User: A tryptophan on a helix is the bulkiest residue at this site on a Brevibacterium thioesterase. Here are the target and an 80-residue minibinder.

Target: MADFTTPTFAQVDALPTVLEATVPQDWIDENGHMNISHFFDIGGEAAWKFCQGLGLQRLYEAEPPTGLFTTEHHLTYLSELRLGERLSAHVRCVDVGPKSVHLITLILDRERERVATVFEVVLVHVDMTARKAAAFPEEFREALEAAVAADGDLGWPAPVCGAMGVRR

Starting binder: RDFLRFLILEIDPKGRPVTIHIRYTDLDGDSATVLISVNGFSARIPVDLDDDNVIEAIRVEDDSVTLYLSDGSTRTLRRR

How do they meet?

Expert: The structures are modelled, so every binding effect here is a prediction too. The binder's third strand, V18 to Y24, pairs with target T71 to Y77 through backbone hydrogen bonds. Its first strand lies against I36 and F40, on the target helix that also carries that tryptophan, W48. Each trial is compared with the baseline, the best design so far.

User: Summarise what D2I/I20T does to binding.

Expert: Reduced binding is predicted. Loop residue I2 gains packing on target F69. In the third strand, T20 keeps its backbone bond to target L75 and still meets F40, but a smaller, polar side chain may cover that ring less well. The pose also shifts, and binder I8 leaves target I36.

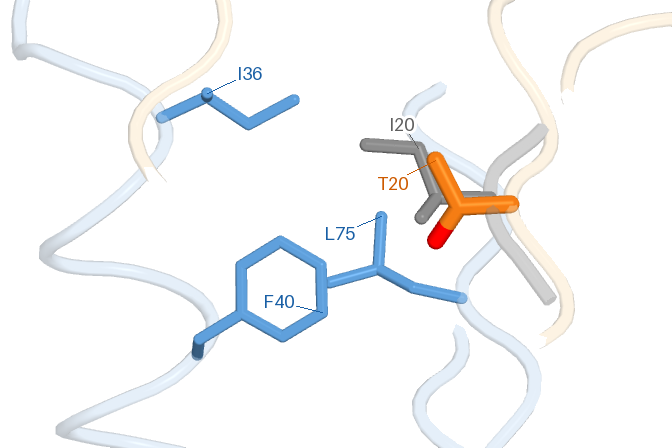
I20T near target I36, F40 and L75, with the old side chain gray, the new one orange and target residues blue. These views use one predicted model apiece and draw its polar contacts as dashes; the discussion ignores those that don't recur across predictions.

User: Rate V18H/H21R as a modification.

Expert: Harmful, most likely. Both sit in the third strand. H18 keeps valine's contacts with target Y77, while R21 turns a hydrogen bond to target E72 into a salt bridge. That looks attractive, but the binder shifts and loses contacts with target S37, I36 and F69, which may outweigh it.

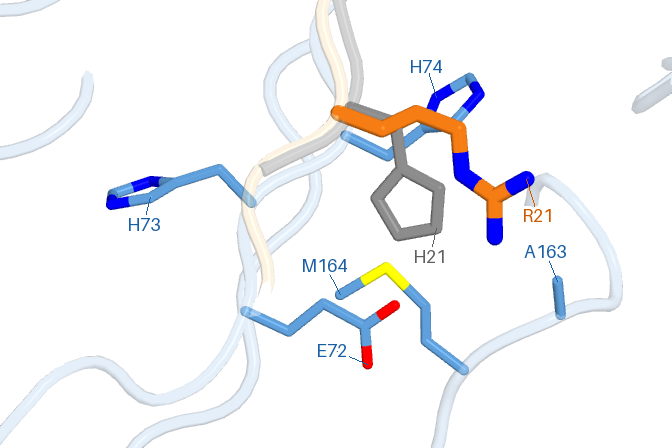
H21R beside target E72 and H74.

User: Is binding worse or better with D2Q/R16Y/V18F/R23N?

Expert: Neither; it is predicted to stay about level. Y16, in a previously idle loop position, packs on target Y77 to S79 and hydrogen-bonds to E80. F18 adds target I36, N23 still meets E72, and Q2 remains peripheral. Lost contacts with target S37 and from binder P17 may offset the gains.

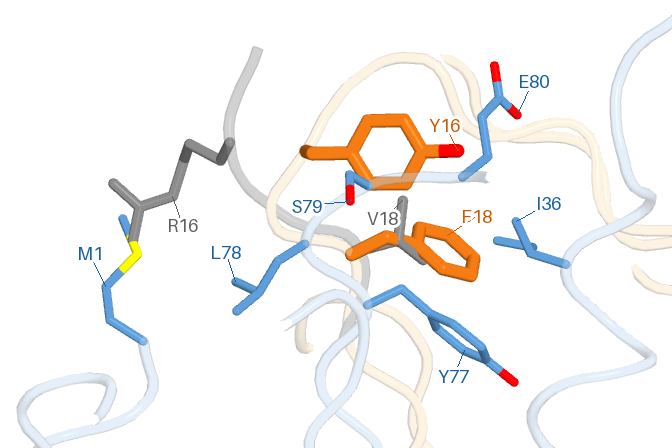
V18F and R16Y near target I36, Y77 and E80.

User: Should F6D/I20Q bind worse than the baseline?

Expert: Yes, it is expected to. In the first strand, F6 packs on target I36 and F40, whereas D6 finds no lasting partner. Q20 adds a hydrogen bond to target H73, but both swaps bring polar groups toward a greasy patch, a plausible cost.

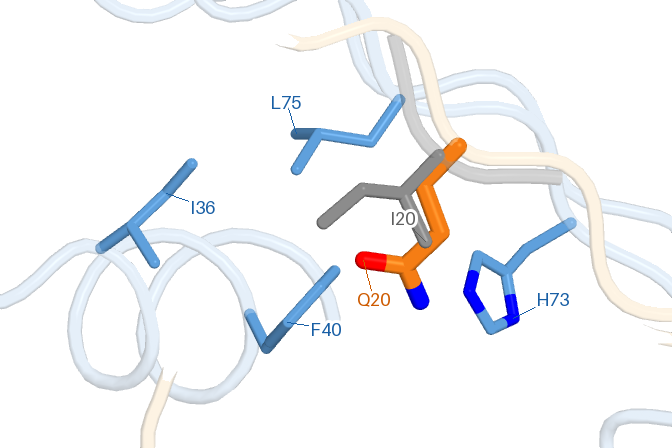
I20Q among target I36, F40, H73 and L75.

User: What is the binding consequence of R1H/I22V/R23E/Y24N?

Expert: Greatly reduced binding is predicted, and the model cannot place the binder reliably. In the baseline, R1 meets target F69, while I22, R23 and Y24 lie on target F40, E72 and T71. Shrinking two strand residues and putting an acid beside E72 could undermine the pairing, but no swap can be singled out.

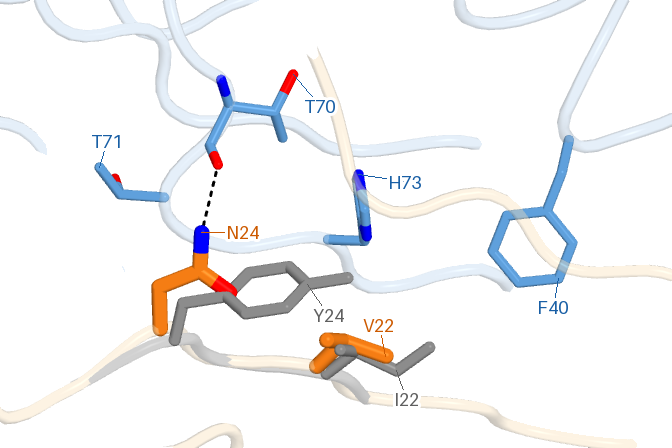
I22V and Y24N with target F40, T71 and H73.

User: How would you rate R1Y/L7F?

Expert: Neutral, most likely. The terminal Y1 packs on target W48, where arginine meets F69. In the first strand, F7 gives up leucine's contact with target N35, and binder F6 slips off F40. The new aromatic packing may just balance those losses.

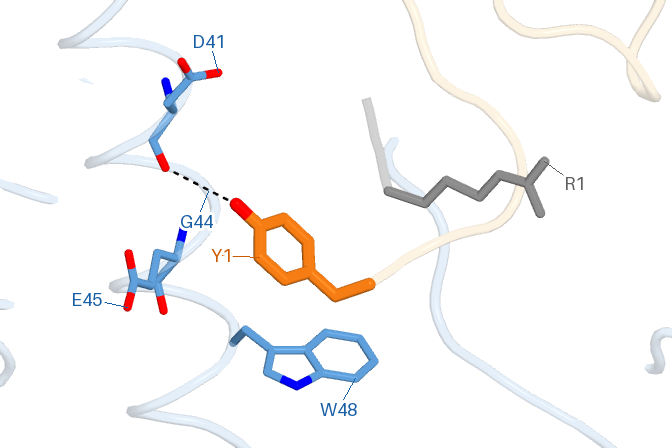
R1Y near target E45 and W48, with the old binder laid onto the new pose.

User: Worse or better with R1G/F6N/L9Y/R23Y?

Expert: Worse, by prediction. G1 only grazes target F69, and N6 loses phenylalanine's hold on I36 and F40. Loop residue Y9 moves its backbone bond from target N31 to S37, and Y23 stays on E72. As with F6D, a polar residue at 6 may be costly, though neither is tested alone.

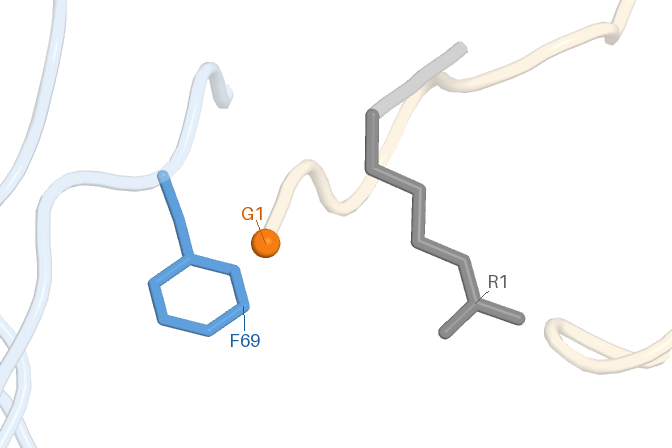
R1G near target F69, with the old binder laid onto the new pose.

User: Would F6L/L7R/I11V/T19V bind worse than the baseline?

Expert: No, it should bind better, and it becomes the baseline. R7 trades packing on target N35 for a salt bridge with D41. V11, in the second strand, leaves target Y77 for I36 and a backbone bond to N35. V19, in the third, stays on target H74. L6 has no steady contact, but in the shifted pose binder I8 covers target F40 and F3 reaches W48 and L68. That hydrophobic repacking may explain the gain.

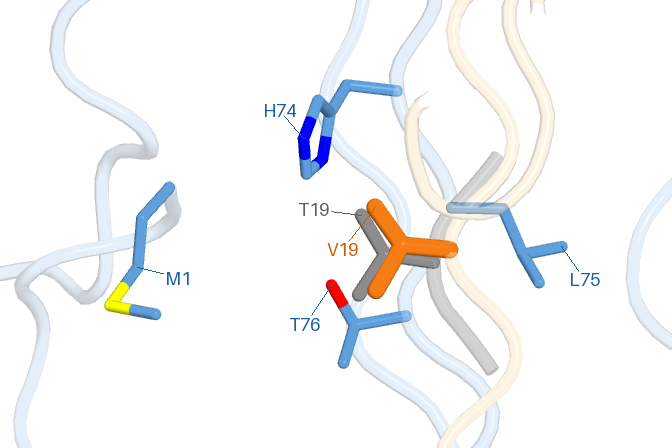
T19V beside target M1 and H74.

User: Sum up the effect of L9S/V11F/H21Y/D30P.

Expert: Much weaker binding is predicted. S9 loses the backbone bond to target S37, F11 loses the one to N35 while adding Y77, and loop residue P30 cannot keep aspartate's salt bridge with target R131. Y21 still hydrogen-bonds to target E72, but binder R23 loses its bridge there. These polar losses may add up.

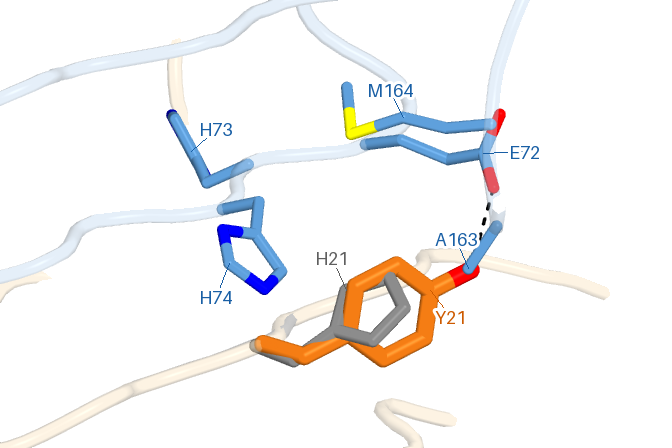
H21Y beside target E72 and H74.

User: Rate R1H/E10H/V19T/L27I.

Expert: Probably neutral. H1 stays on target W48, T19 stays on H74, and I27 remains off the interface. In the second strand, H10 gains contacts with target D29 and N35, to no evident benefit. Restoring threonine at 19 suggests that valine is not the main source of the earlier gain.

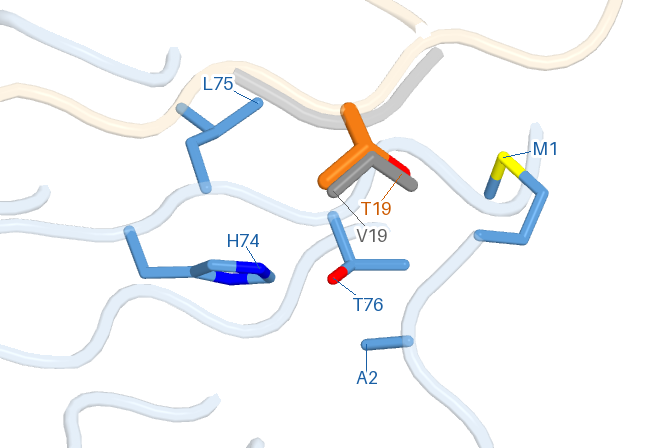
V19T near target M1, H74 and T76.

User: Is binding worse or better with L4V/E10D/R16L/D50E?

Expert: Neither, in the prediction. L16 still packs around target Y77 and S79 but gives up arginine's salt bridge with E80. D10 adds a hydrogen bond to target N35, loop residue E50 preserves a bridge with R131, and V4 loses only a glancing contact with T70. These edge contacts appear exchangeable.

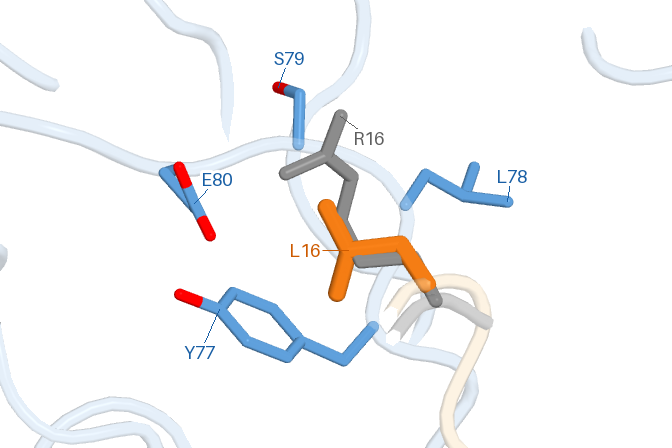
R16L near target Y77, S79 and E80.

User: Should V19Y/I22L bind worse than the baseline?

Expert: Yes, worse is expected. Y19 spreads from target H74 onto M1, A2 and T76, but L22, while still paired with H73, loses F40. Isoleucine's branching near the backbone suits a strand and may aim it better at that ring. Binder R23 also comes close to target R167, a like charge.

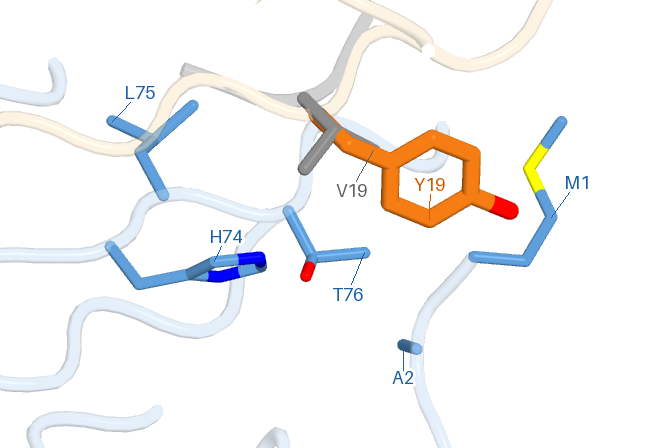
V19Y near target M1, A2, H74 and T76.

User: Summarise the consequence of R7Y/P13S.

Expert: Essentially unaltered binding is predicted. Y7 abandons the salt bridge with target D41, and loop residue S13 merely brushes I36, where proline packs. Neither contact seems essential, so that bridge probably does not account for the earlier gain.

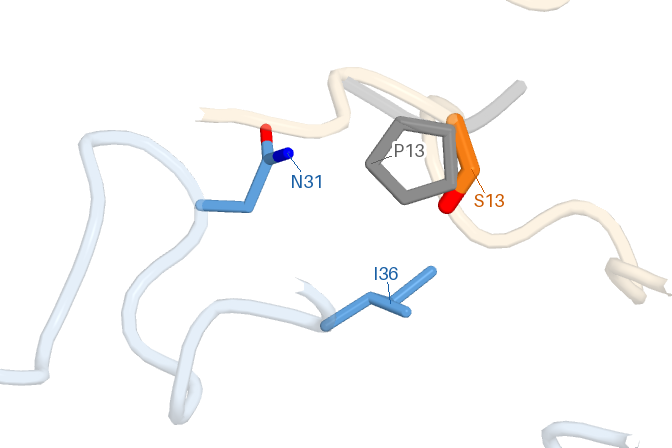
P13S near target N31 and I36.

User: How does R1M/H21I rate?

Expert: Very harmful, most likely. M1 of the binder moves from target W48 to Y60. I21 keeps target H74 but loses both packing and hydrogen bonding with E72, possibly leaving that acid poorly satisfied. Arginine and tyrosine at 21 keep a bond to E72 yet also appear in poorer designs, so histidine's particular fit may matter.

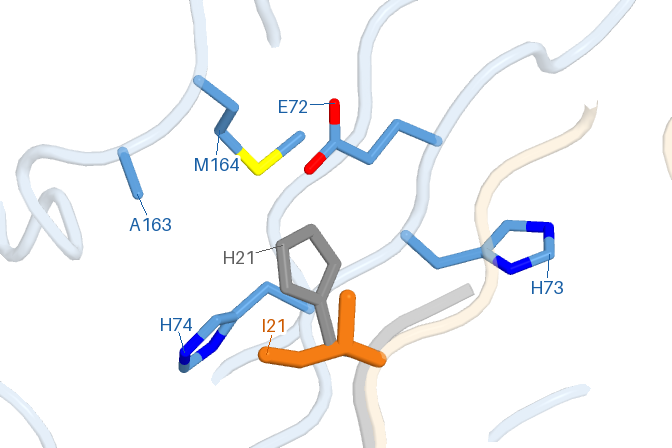
H21I beside target E72 and H74.

User: Worse or better with V11N/I20Y?

Expert: Far worse, by prediction. N11 loses target I36 and the backbone bond to N35. Y20 touches more of the target, adding I36 and L75 packing, but the pose shifts and binder F3 leaves W48 and L68. With threonine and glutamine also in poorer designs, position 20 seems to suit a compact hydrophobe.

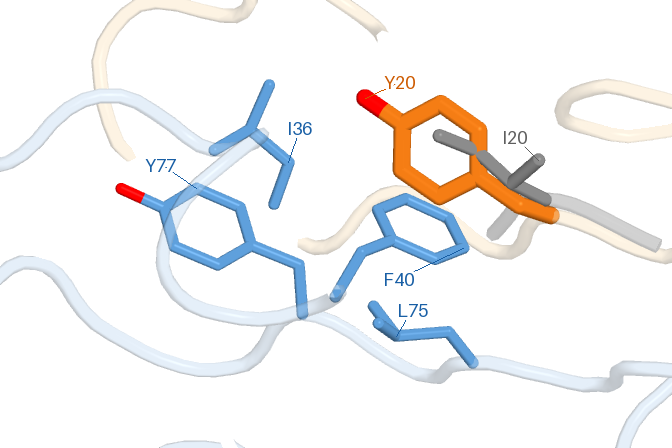
I20Y among target I36, F40 and L75.

User: Is L4D/P13N expected to bind worse than the baseline?

Expert: No, it should bind better, and both swaps carry forward. In the N-terminal loop, L4 hardly reaches target T70, whereas D4 hydrogen-bonds to T70 and H73, polar partners well suited to a carboxylate. N13 packs on target I36 as proline does. D4 is the likelier contributor, though it is not isolated.

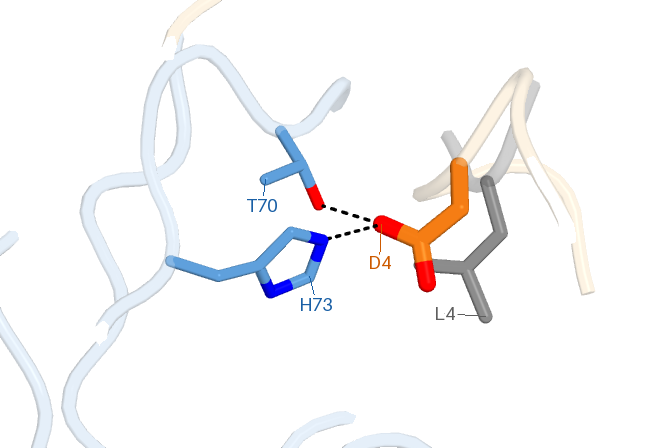
L4D beside target T70 and H73.

User: What does R1G/F3V/V11I/K14G do to binding?

Expert: Little change is predicted. G1 loses target W48 and a salt bridge with E45. Loop residue F3 nestles among target A47, W48, L68 and L123 and bonds to T70, while V3 keeps only L68. I11 adds target F40, G14 loses a faint touch on N31, and binder D12 bonds there. The contacts do not explain why such losses cost so little.

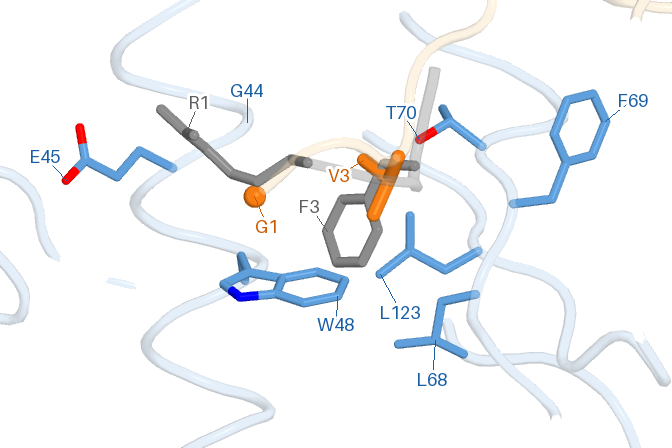
F3V and R1G near target E45, W48, L68 and L123.

User: Rate E10N/D51E.

Expert: Neutral, most likely. N10 skims target N35 and S37 just as glutamate does, and loop position 51 stays off the interface. Binder I22 loses target F40 without evident cost, so that contact alone may not explain the V19Y/I22L result.

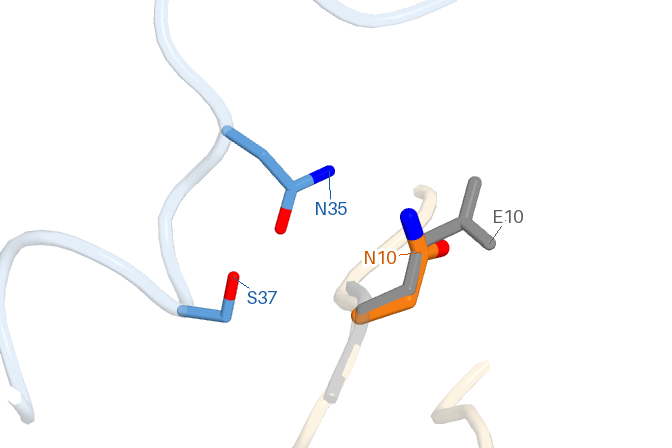
E10N near target N35 and S37.

User: Which design comes out best?

Expert: The one carrying L4D/F6L/L7R/I11V/P13N/T19V. It is predicted to bind far better than the start, with a confidently modelled interface.

Final binder: RDFDRLRILEVDNKGRPVVIHIRYTDLDGDSATVLISVNGFSARIPVDLDDDNVIEAIRVEDDSVTLYLSDGSTRTLRRR

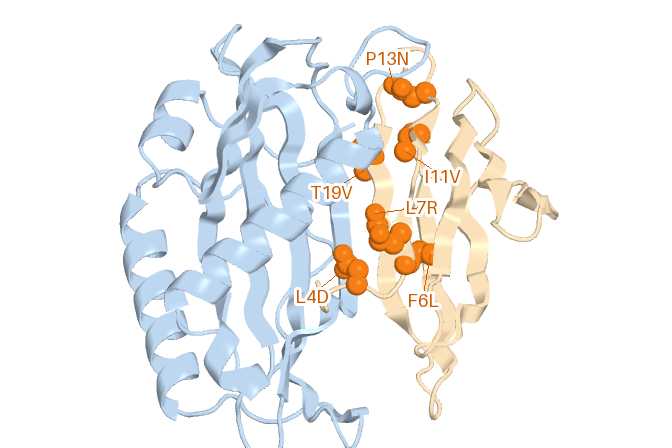
The final complex, with the target pale blue, the binder pale orange and side chains that differ from the start as orange spheres.

User: What does this target want from a binder?

Expert: The predictions favor a strand paired through binder positions 18, 20, 22 and 24 with target Y77, L75, H73 and T71. They favor isoleucine at 20 and 22 toward target F40, and histidine at 21 against E72 and H74. Compact hydrophobes at binder 8 and 11 cover target F40 and I36, and aspartate at 4 suits T70 and H73. Binder F3 fills the pocket by target W48, although a design with valine there holds level, and positions 7, 10, 13 and 16 look tolerant.

Since the swaps come in groups, the cautions are inferences: avoid polar or bulky residues at 20, replacing H21, polar residues at 6, and an acid facing target E72. Extra contacts seem to count for little when they displace the packing around them.